Scientist: The target is a DUF4174 domain-containing protein from Polaribacter, with this sequence: MVFIGQNIEKHQWKHRVLLIFTDDKNADDFKDQIKVLSKEKEGLVERKLGVYQFTKNDFRVDFNEVWTSSNSLHRKYVNINDSFKVLLLGLDGGVKLEQNKVLSLEKLFTIIDGMPMRRSELKRKN

The starting antibody Fv, numbered sequentially along its heavy (H:) and light (L:) chains, is: VH: QVQLQESGPGLVKPSQTLSLTCSFSGFSLSDESRAVGWIRQPSGKGLEWLAHIDYRDNKYYNPSLKSRLTISKDTSKNQVSLKITSVTAADTAVYFCARLRKVGGGIDSWGQGTLVTVSS VL: DIQMTQSTSSLSASVGDRVTITCRASQSIKYALNWYQQKPGKAVKLLIYWADALQSGVPSRFSGSGSGTDYTLTISSLQQEDFATYFCQQGESLPITFGQGTKLEIK

This is the structural model for those sequences.
């Protein structure tokens, strides 16, 4: 367990964070979202992106198979009518994107690669 | 709460310099994810981006106005100013102060706008 | 410069209708497409950012879609207060550019 419950502030200035919320682990949009991300795990790591998956009752980190009981972060970000939601947090902890649709890798990487701190990271590699 | 308010002369004679000031509250220009700038709209027409300025004092101008524009900021007063030199009737428009997200370019807060008429 | 084209300048519809407004970019803008609502005498309001993300406080009847060069704004069930002009705008590259607007008239 990387976090105790819902404390994602530990990632500030270290990691970007993608939060994925679902009502049902078997929902098609949730499975599609995880499949899309699983194909490019190295690209996520290079962008310093942590992935968190939540239901109302539990969560898991990245692509671990083990779910941990917790429900308070789901209540913070998800309205009662939202069956699926994705949030992207920048290094500063600010919400950069919030949507109720599957987020494609192309869109995700375009947003991250436009961020000022990401552009600085890319310049250091070059 | 984020608010932006434009202040300007209302009426300007041709060939003079138009000066506009935006006073804003609820955020600071020290936020590296945001910029403040100016957008105008002639009566019954579309929107035209003019300029914006970011937290590091980088200044961005619409090249179509060919250096007639000068944007500046006063961070301590939460103000951003725009000057347009050598105005003509084509510069008659409503001028909006705007807060922009640097990534994706979404303009998430707009002032109410101030009408500037260029007339003899 | 990236040109933004809204092919329809004016559109009439009735309350309850589904309305779609289209926007085309002269080159790919990689989801950096934003939609705005402008009503006479009111501040311009952001509706949709990043092509299909709903801005906080905007009614869920508004939605966006598209990628590359072709984008749409949809109002699923038109309300009386939706009478306005709608603009698209690209934020991919400078200069920032807008579509010419689509005036939605309610009848």
């Amino acid at each position: 367990m990387v976090f105790i419950g819902q404390n994602i502030e530990k990632h500030q200035w270290k990691h970007r964070v993608l939060l994925i919320f679902t009502d049902d682990k078997n929902a098609d949009d949730f499975k599609d979202q995880i499949k899309v991300l699983s194909k490019e795990k190295e690209g996520l790591v290079e962008r310093k992106l942590g992935v968190y998956q939540f239901t109302k009752n539990d969560f898991r980190v990245d692509f671990n198979e083990v779910w941990t009981s917790s429900n308070s972060l789901h209540r913070k970000y998800v309205n009662i009518n939202d069956s699926f939601k994705v949030l992207l947090l920048g290094l500063d902890g600010g919400v950069k994107l919030e949507q109720n649709k599957v987020l494609s890798l192309e869109k995700l990487f375009t947003i991250i690669d436009g961020m000022p701190m990401r552009r600085s990271e890319l310049k250091r590699k070059n | 709460q984020v608010q932006l308010q434009e202040s300007g002369p209302g009426l300007v004679k041709p060939s003079q310099t138009l000066s506009l000031t935006c006073s804003f509250s609820g955020f600071s220009l020290s936020d590296e994810s945001r910029a403040v700038g100016w957008i105008r709209q002639p009566s019954g027409k579309g929107l035209e981006w003019l300029a914006h300025i970011d937290y590091r004092d980088n200044k961005y101008y619409n090249p179509s106005l060919k250096s007639r524009l000068t944007i500046s900021k006063d961070t301590s007063k939460n103000q951003v100013s725009l000057k347009i030199t050598s105005v003509t009737a084509a510069d008659t428009a409503v001028y909006f102060c705007a807060r922009l997200r640097k990534v994706g370019g979404g303009i998430d807060s707009w002032g109410q706008g101030t009408l500037v008429t260029v007339s003899s | 410069d990236i040109q933004m084209t809204q092919s329809t300048s004016s559109l009439s519809a009735s309350v309850g209708d589904r309305v779609t407004i289209t926007c085309r970019a002269s080159q790919s803008i990689k989801y950096a497409l934003n939609w705005y609502q402008q009503k006479p005498g009111k501040a311009v309001k952001l509706l949709i950012y990043w092509a299909d993300a709903l801005q906080s406080g905007v009614p869920s009847r508004f939605s966006g879609s598209g990628s590359g060069t072709d984008y749409t704004l949809t109002i699923s069930s038109l309300q009386q207060e939706d009478f306005a002009t709608y603009f698209c705008q690209q934020g991919e590259s400078l200069p920032i550019t807008f579509g010419q607007g689509t005036k939605l008239e309610i009848k």

Every structure and binding effect we discuss is predicted, and none is measured.

In the first round, how does the H:V103->S variant bind compared with the start, our baseline?

Colleague: It is predicted to bind more weakly. This CDR-H3 valine rests against target G114 and M115, and the smaller, polar serine probably covers less of that surface. The variant has no dependable structure to confirm it.

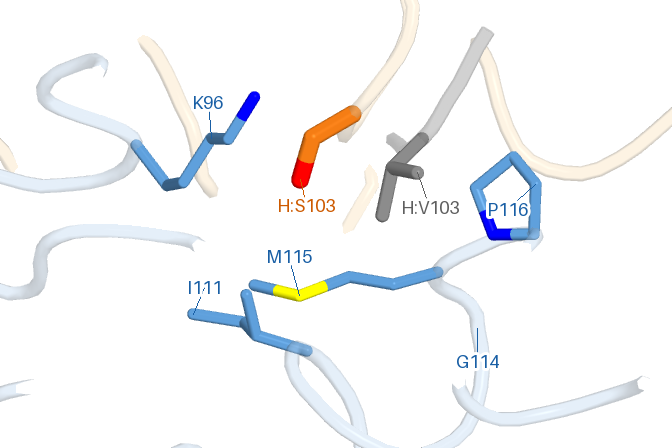
H:V103->S, with the old side chain in gray, the new one in orange, and target residues including G114 and M115 in blue. Here and below, any dashes link polar atoms that lie close in one sampled model; the text goes by what most predictions agree on, which may be fewer bonds.

Scientist: Is L:Y31->G enhancing, neutral or detrimental for affinity?

Colleague: Detrimental, by prediction. The CDR-L1 tyrosine lies against target E106 and K107, both helical, and hydrogen-bonds to E106. The variant's placement is uncertain, but glycine removes the whole side chain and may loosen the loop.

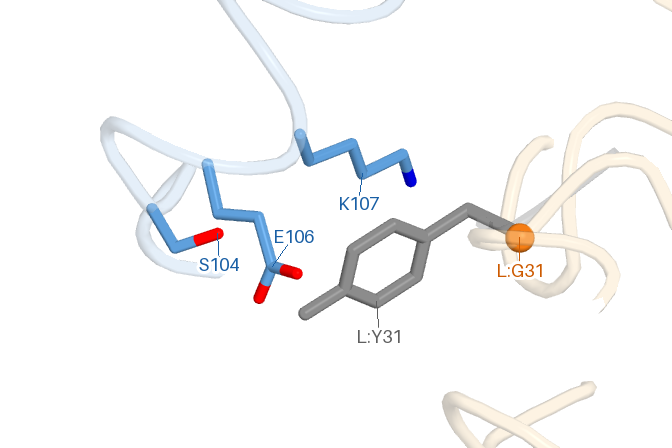
L:Y31->G, overlaid on the baseline pose beside target S104, E106 and K107.

Scientist: Tell me what L:W50->R does to affinity.

Colleague: It lowers predicted affinity. This CDR-L2 tryptophan touches target L97, K107, T110 and I111, with a backbone hydrogen bond to K107. Arginine can't be placed reliably, though a positive charge would seem ill suited beside hydrophobic residues and a lysine.

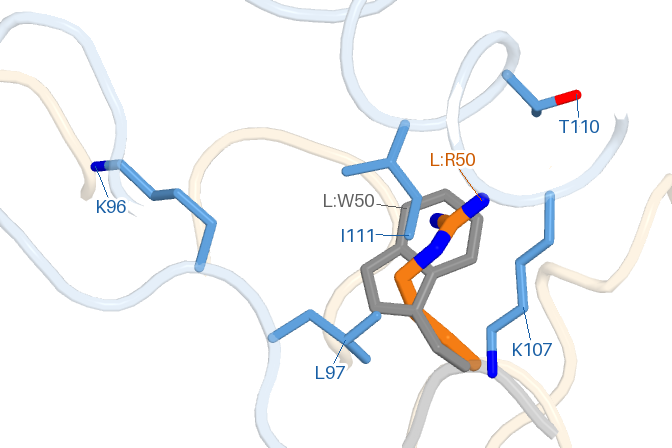
L:W50->R, overlaid on the baseline pose beside target L97, K107, T110 and I111.

Scientist: How does the L:Y31->Q variant compare with the baseline?

Colleague: Its modelled binding is weaker. Glutamine can form hydrogen bonds, but lacks the flat face tyrosine presents to target E106 and K107. Its contacts are unresolved, so lost packing is only an inference.

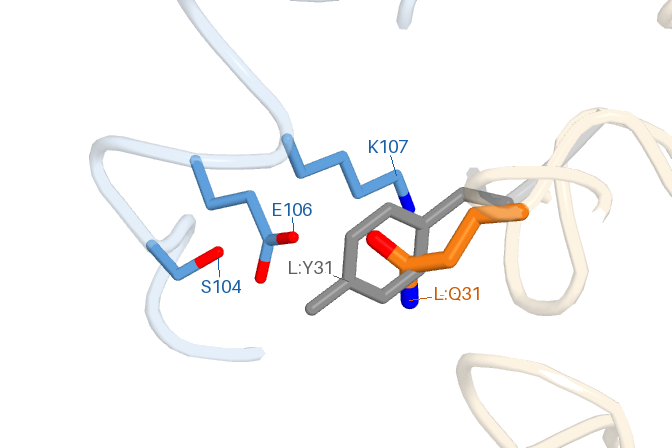
L:Y31->Q, superimposed on the baseline pose near target E106 and K107.

Scientist: How would you classify L:D52->K?

Colleague: As detrimental to computed affinity. The CDR-L2 aspartate forms a salt bridge with target K107. Reversing the charge plausibly turns attraction into repulsion, although where the new lysine sits is unclear.

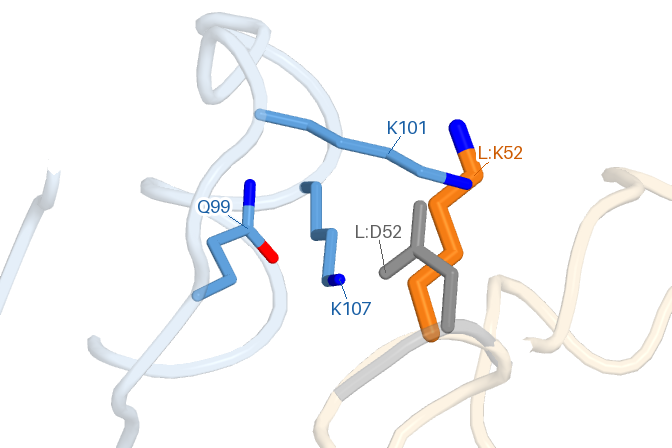
L:D52->K, overlaid on the baseline pose beside target Q99, K101 and K107.

Scientist: What does L:W50->I do to affinity?

Colleague: It is expected to lower it. Isoleucine stays hydrophobic, but probably can't span target L97 on a strand and I111 on a helix as the broad indole does. No trustworthy arrangement emerges for it.

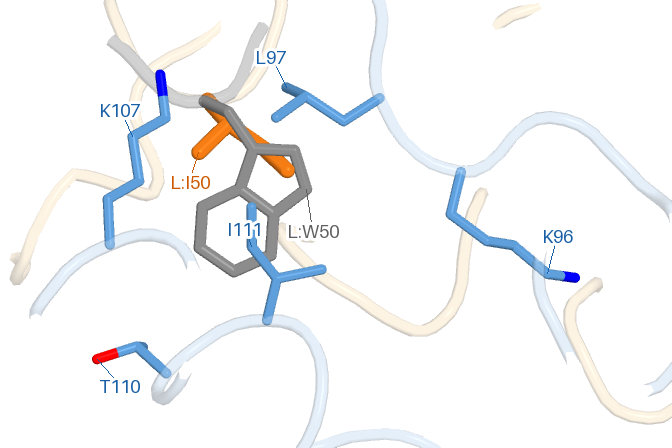
L:W50->I with target L97, K107, T110 and I111.

Scientist: Describe how the L:Y31->L variant binds.

Colleague: More weakly than the baseline, the prediction says. Leucine's position is uncertain, but the result suggests that a branched hydrophobic side chain doesn't replace a ring lying along target E106 and K107.

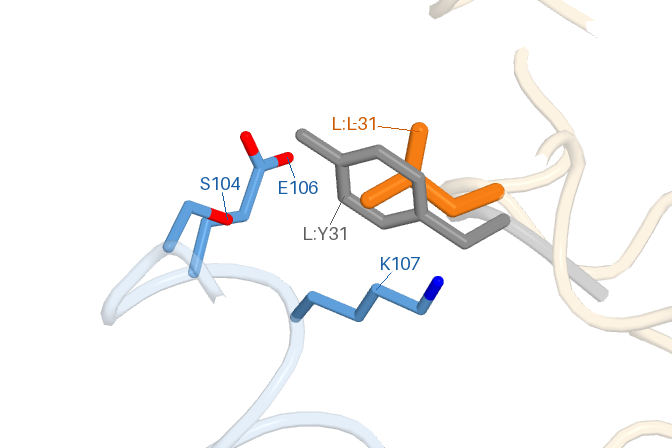
L:Y31->L with target S104, E106 and K107.

Scientist: Is H:V103->Q enhancing, neutral or detrimental?

Colleague: Detrimental, as modelled. Glutamine is longer and more flexible than valine, and may give up the fit against target G114 and M115 without gaining anything in return. There is no reliable geometry to check that against.

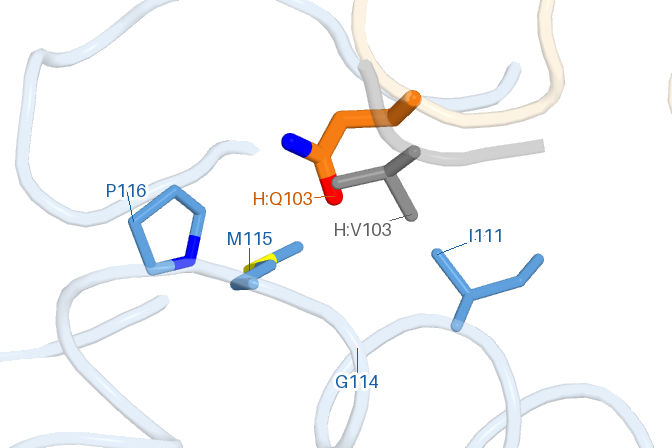
H:V103->Q with target I111, G114, M115 and P116.

Scientist: Tell me the effect of L:Y31->D on affinity.

Colleague: Predicted affinity drops. The ring that meets target E106 and K107 gives way to a short acid, which E106 could repel. The new contacts themselves are undetermined.

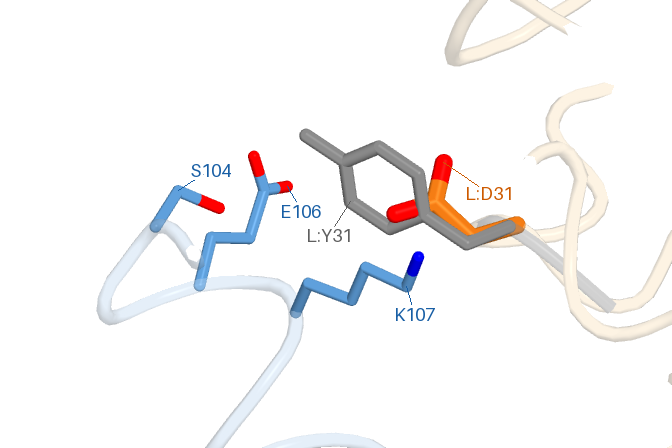
L:Y31->D, superimposed on the baseline pose near target E106 and K107.

Scientist: And how does the L:Y31->R variant bind?

Colleague: Less tightly, by prediction, so the start remains the baseline. Arginine could in principle pair with target E106, but K107 is next door and the ring's packing is presumably lost. No settled structure shows such a pair.

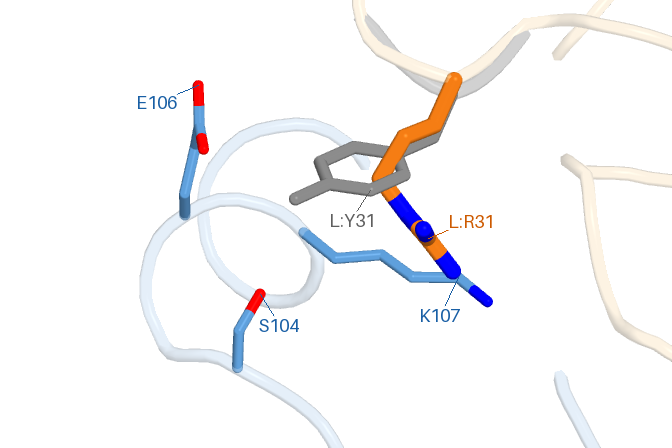
L:Y31->R, overlaid on the baseline pose beside target S104, E106 and K107.

Scientist: How do you classify L:Y31->F?

Colleague: Enhancing for predicted affinity, and it becomes the baseline. Phenylalanine keeps the ring against target E106 and K107 while dropping the hydrogen bond to E106. I infer that the ring's packing is what counts, and that the hydroxyl may not repay the cost of shedding its water.

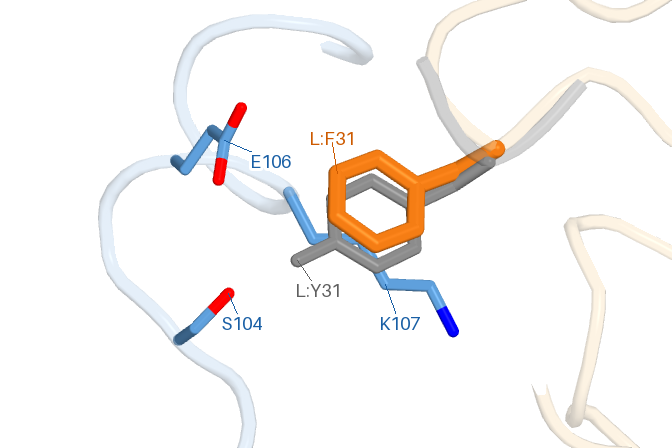
L:Y31->F with target S104, E106 and K107.

Scientist: With L:F31 carried forward, what does L:W50->V do?

Colleague: It lowers computed affinity sharply. Valine is far smaller than tryptophan and likely leaves much of target L97, K107, T110 and I111 uncovered, though the variant can't be positioned with confidence.

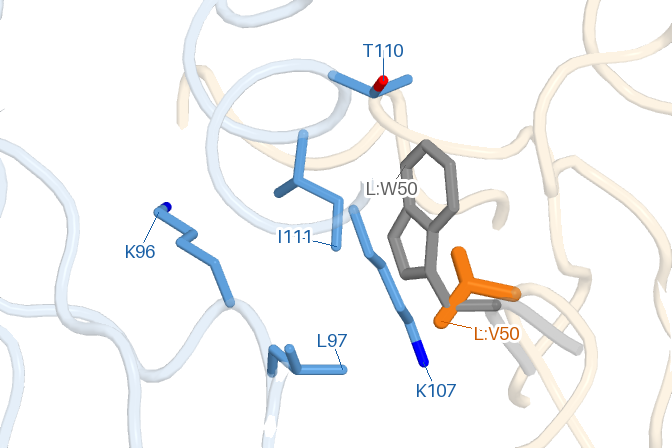
L:W50->V with target L97, K107, T110 and I111.

Scientist: How does the L:F31->H variant compare with the baseline?

Colleague: It is predicted to bind far more weakly. Histidine is aromatic, but smaller and more polar than the phenylalanine against target E106 and K107. Without a dependable structure, I can only infer that the ring's size and hydrophobicity matter too.

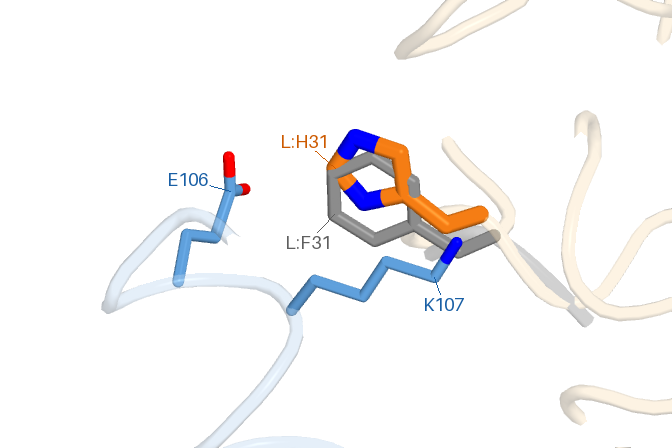
L:F31->H with target E106 and K107.

Scientist: Is L:F31->E enhancing, neutral or detrimental?

Colleague: Strongly detrimental in the prediction. The mutation removes the ring from target E106 and K107 and may put a like charge near E106, as aspartate would. Its actual contacts are uncertain.

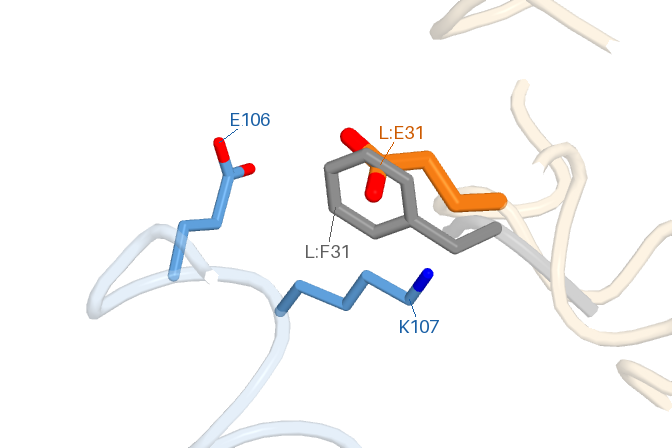
L:F31->E, superimposed on the baseline pose near target E106 and K107.

Scientist: Tell me what H:V103->E does to affinity.

Colleague: It raises predicted affinity and joins the baseline. Where valine touches target G114 and M115, glutamate keeps M115 and reaches K96, packing against it and forming a salt bridge. Similarly shaped glutamine loses to valine, so the charge is the likely benefit, although that comparison has tyrosine at L:31.

Other contacts shift too. L:F31 takes over target T110 from L:W50, and L:G64 loses its backbone hydrogen bond to target K101. H:D31 also no longer sits near the like charge of target D92, which may help.

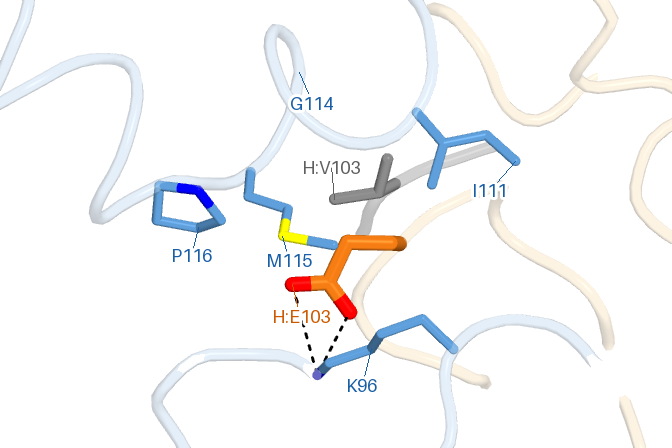
H:V103->E with target K96, G114, M115 and P116.

Scientist: How does the H:G105->Y variant bind against that baseline?

Colleague: More tightly, as modelled, so it is kept. Neither residue makes a steady target contact at this CDR-H3 position, so direct contacts don't explain the gain. Nearby H:K102 now touches target P116, and replacing a flexible glycine may steady the loop, but that is conjecture.

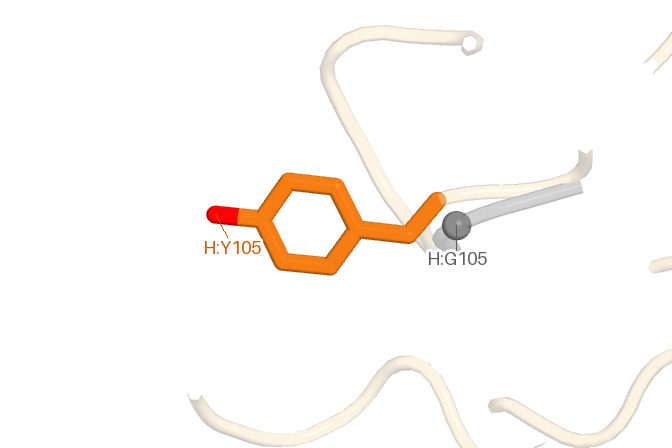
H:G105->Y, with no target residue close enough to be drawn.

Scientist: Which design ranks best overall?

Colleague: The one carrying L:Y31->F, H:V103->E and H:G105->Y. It is predicted to bind far better than the start, with moderate confidence in its interface. Its sequence is: VH: QVQLQESGPGLVKPSQTLSLTCSFSGFSLSDESRAVGWIRQPSGKGLEWLAHIDYRDNKYYNPSLKSRLTISKDTSKNQVSLKITSVTAADTAVYFCARLRKEGYGIDSWGQGTLVTVSS VL: DIQMTQSTSSLSASVGDRVTITCRASQSIKFALNWYQQKPGKAVKLLIYWADALQSGVPSRFSGSGSGTDYTLTISSLQQEDFATYFCQQGESLPITFGQGTKLEIK

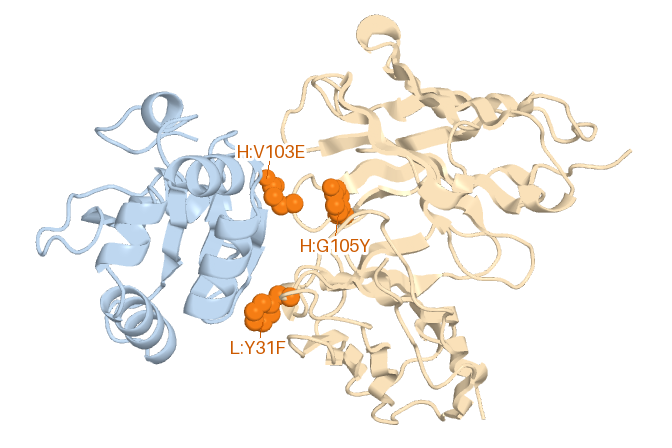
The whole final complex, with the target in pale blue, the binder in pale orange, and side chains that differ from the start as orange spheres.

Scientist: So what does this target want from a binder?

Colleague: The predictions favor two broad rings: L:F31 along target E106, K107 and T110, and L:W50 across target L97 and I111. Around them they favor acids facing lysines, with L:D52 pairing with target K101 and K107, and H:E103 pairing with target K96 while touching M115 and P116. Tyrosine is preferred to glycine at H:105, apparently indirectly.

Other contacts in the final model go untested by mutation. Framework L:Y49 meets target L97 and the E98 backbone, H:R101 hydrogen-bonds to the target V95 backbone, H:K102 pairs with target D92, and H:E32 touches target W13.

The predictions disfavor small, aliphatic, polar or charged replacements at L:31, aliphatic residues or arginine at L:50, lysine at L:52, and neutral polar side chains at H:103.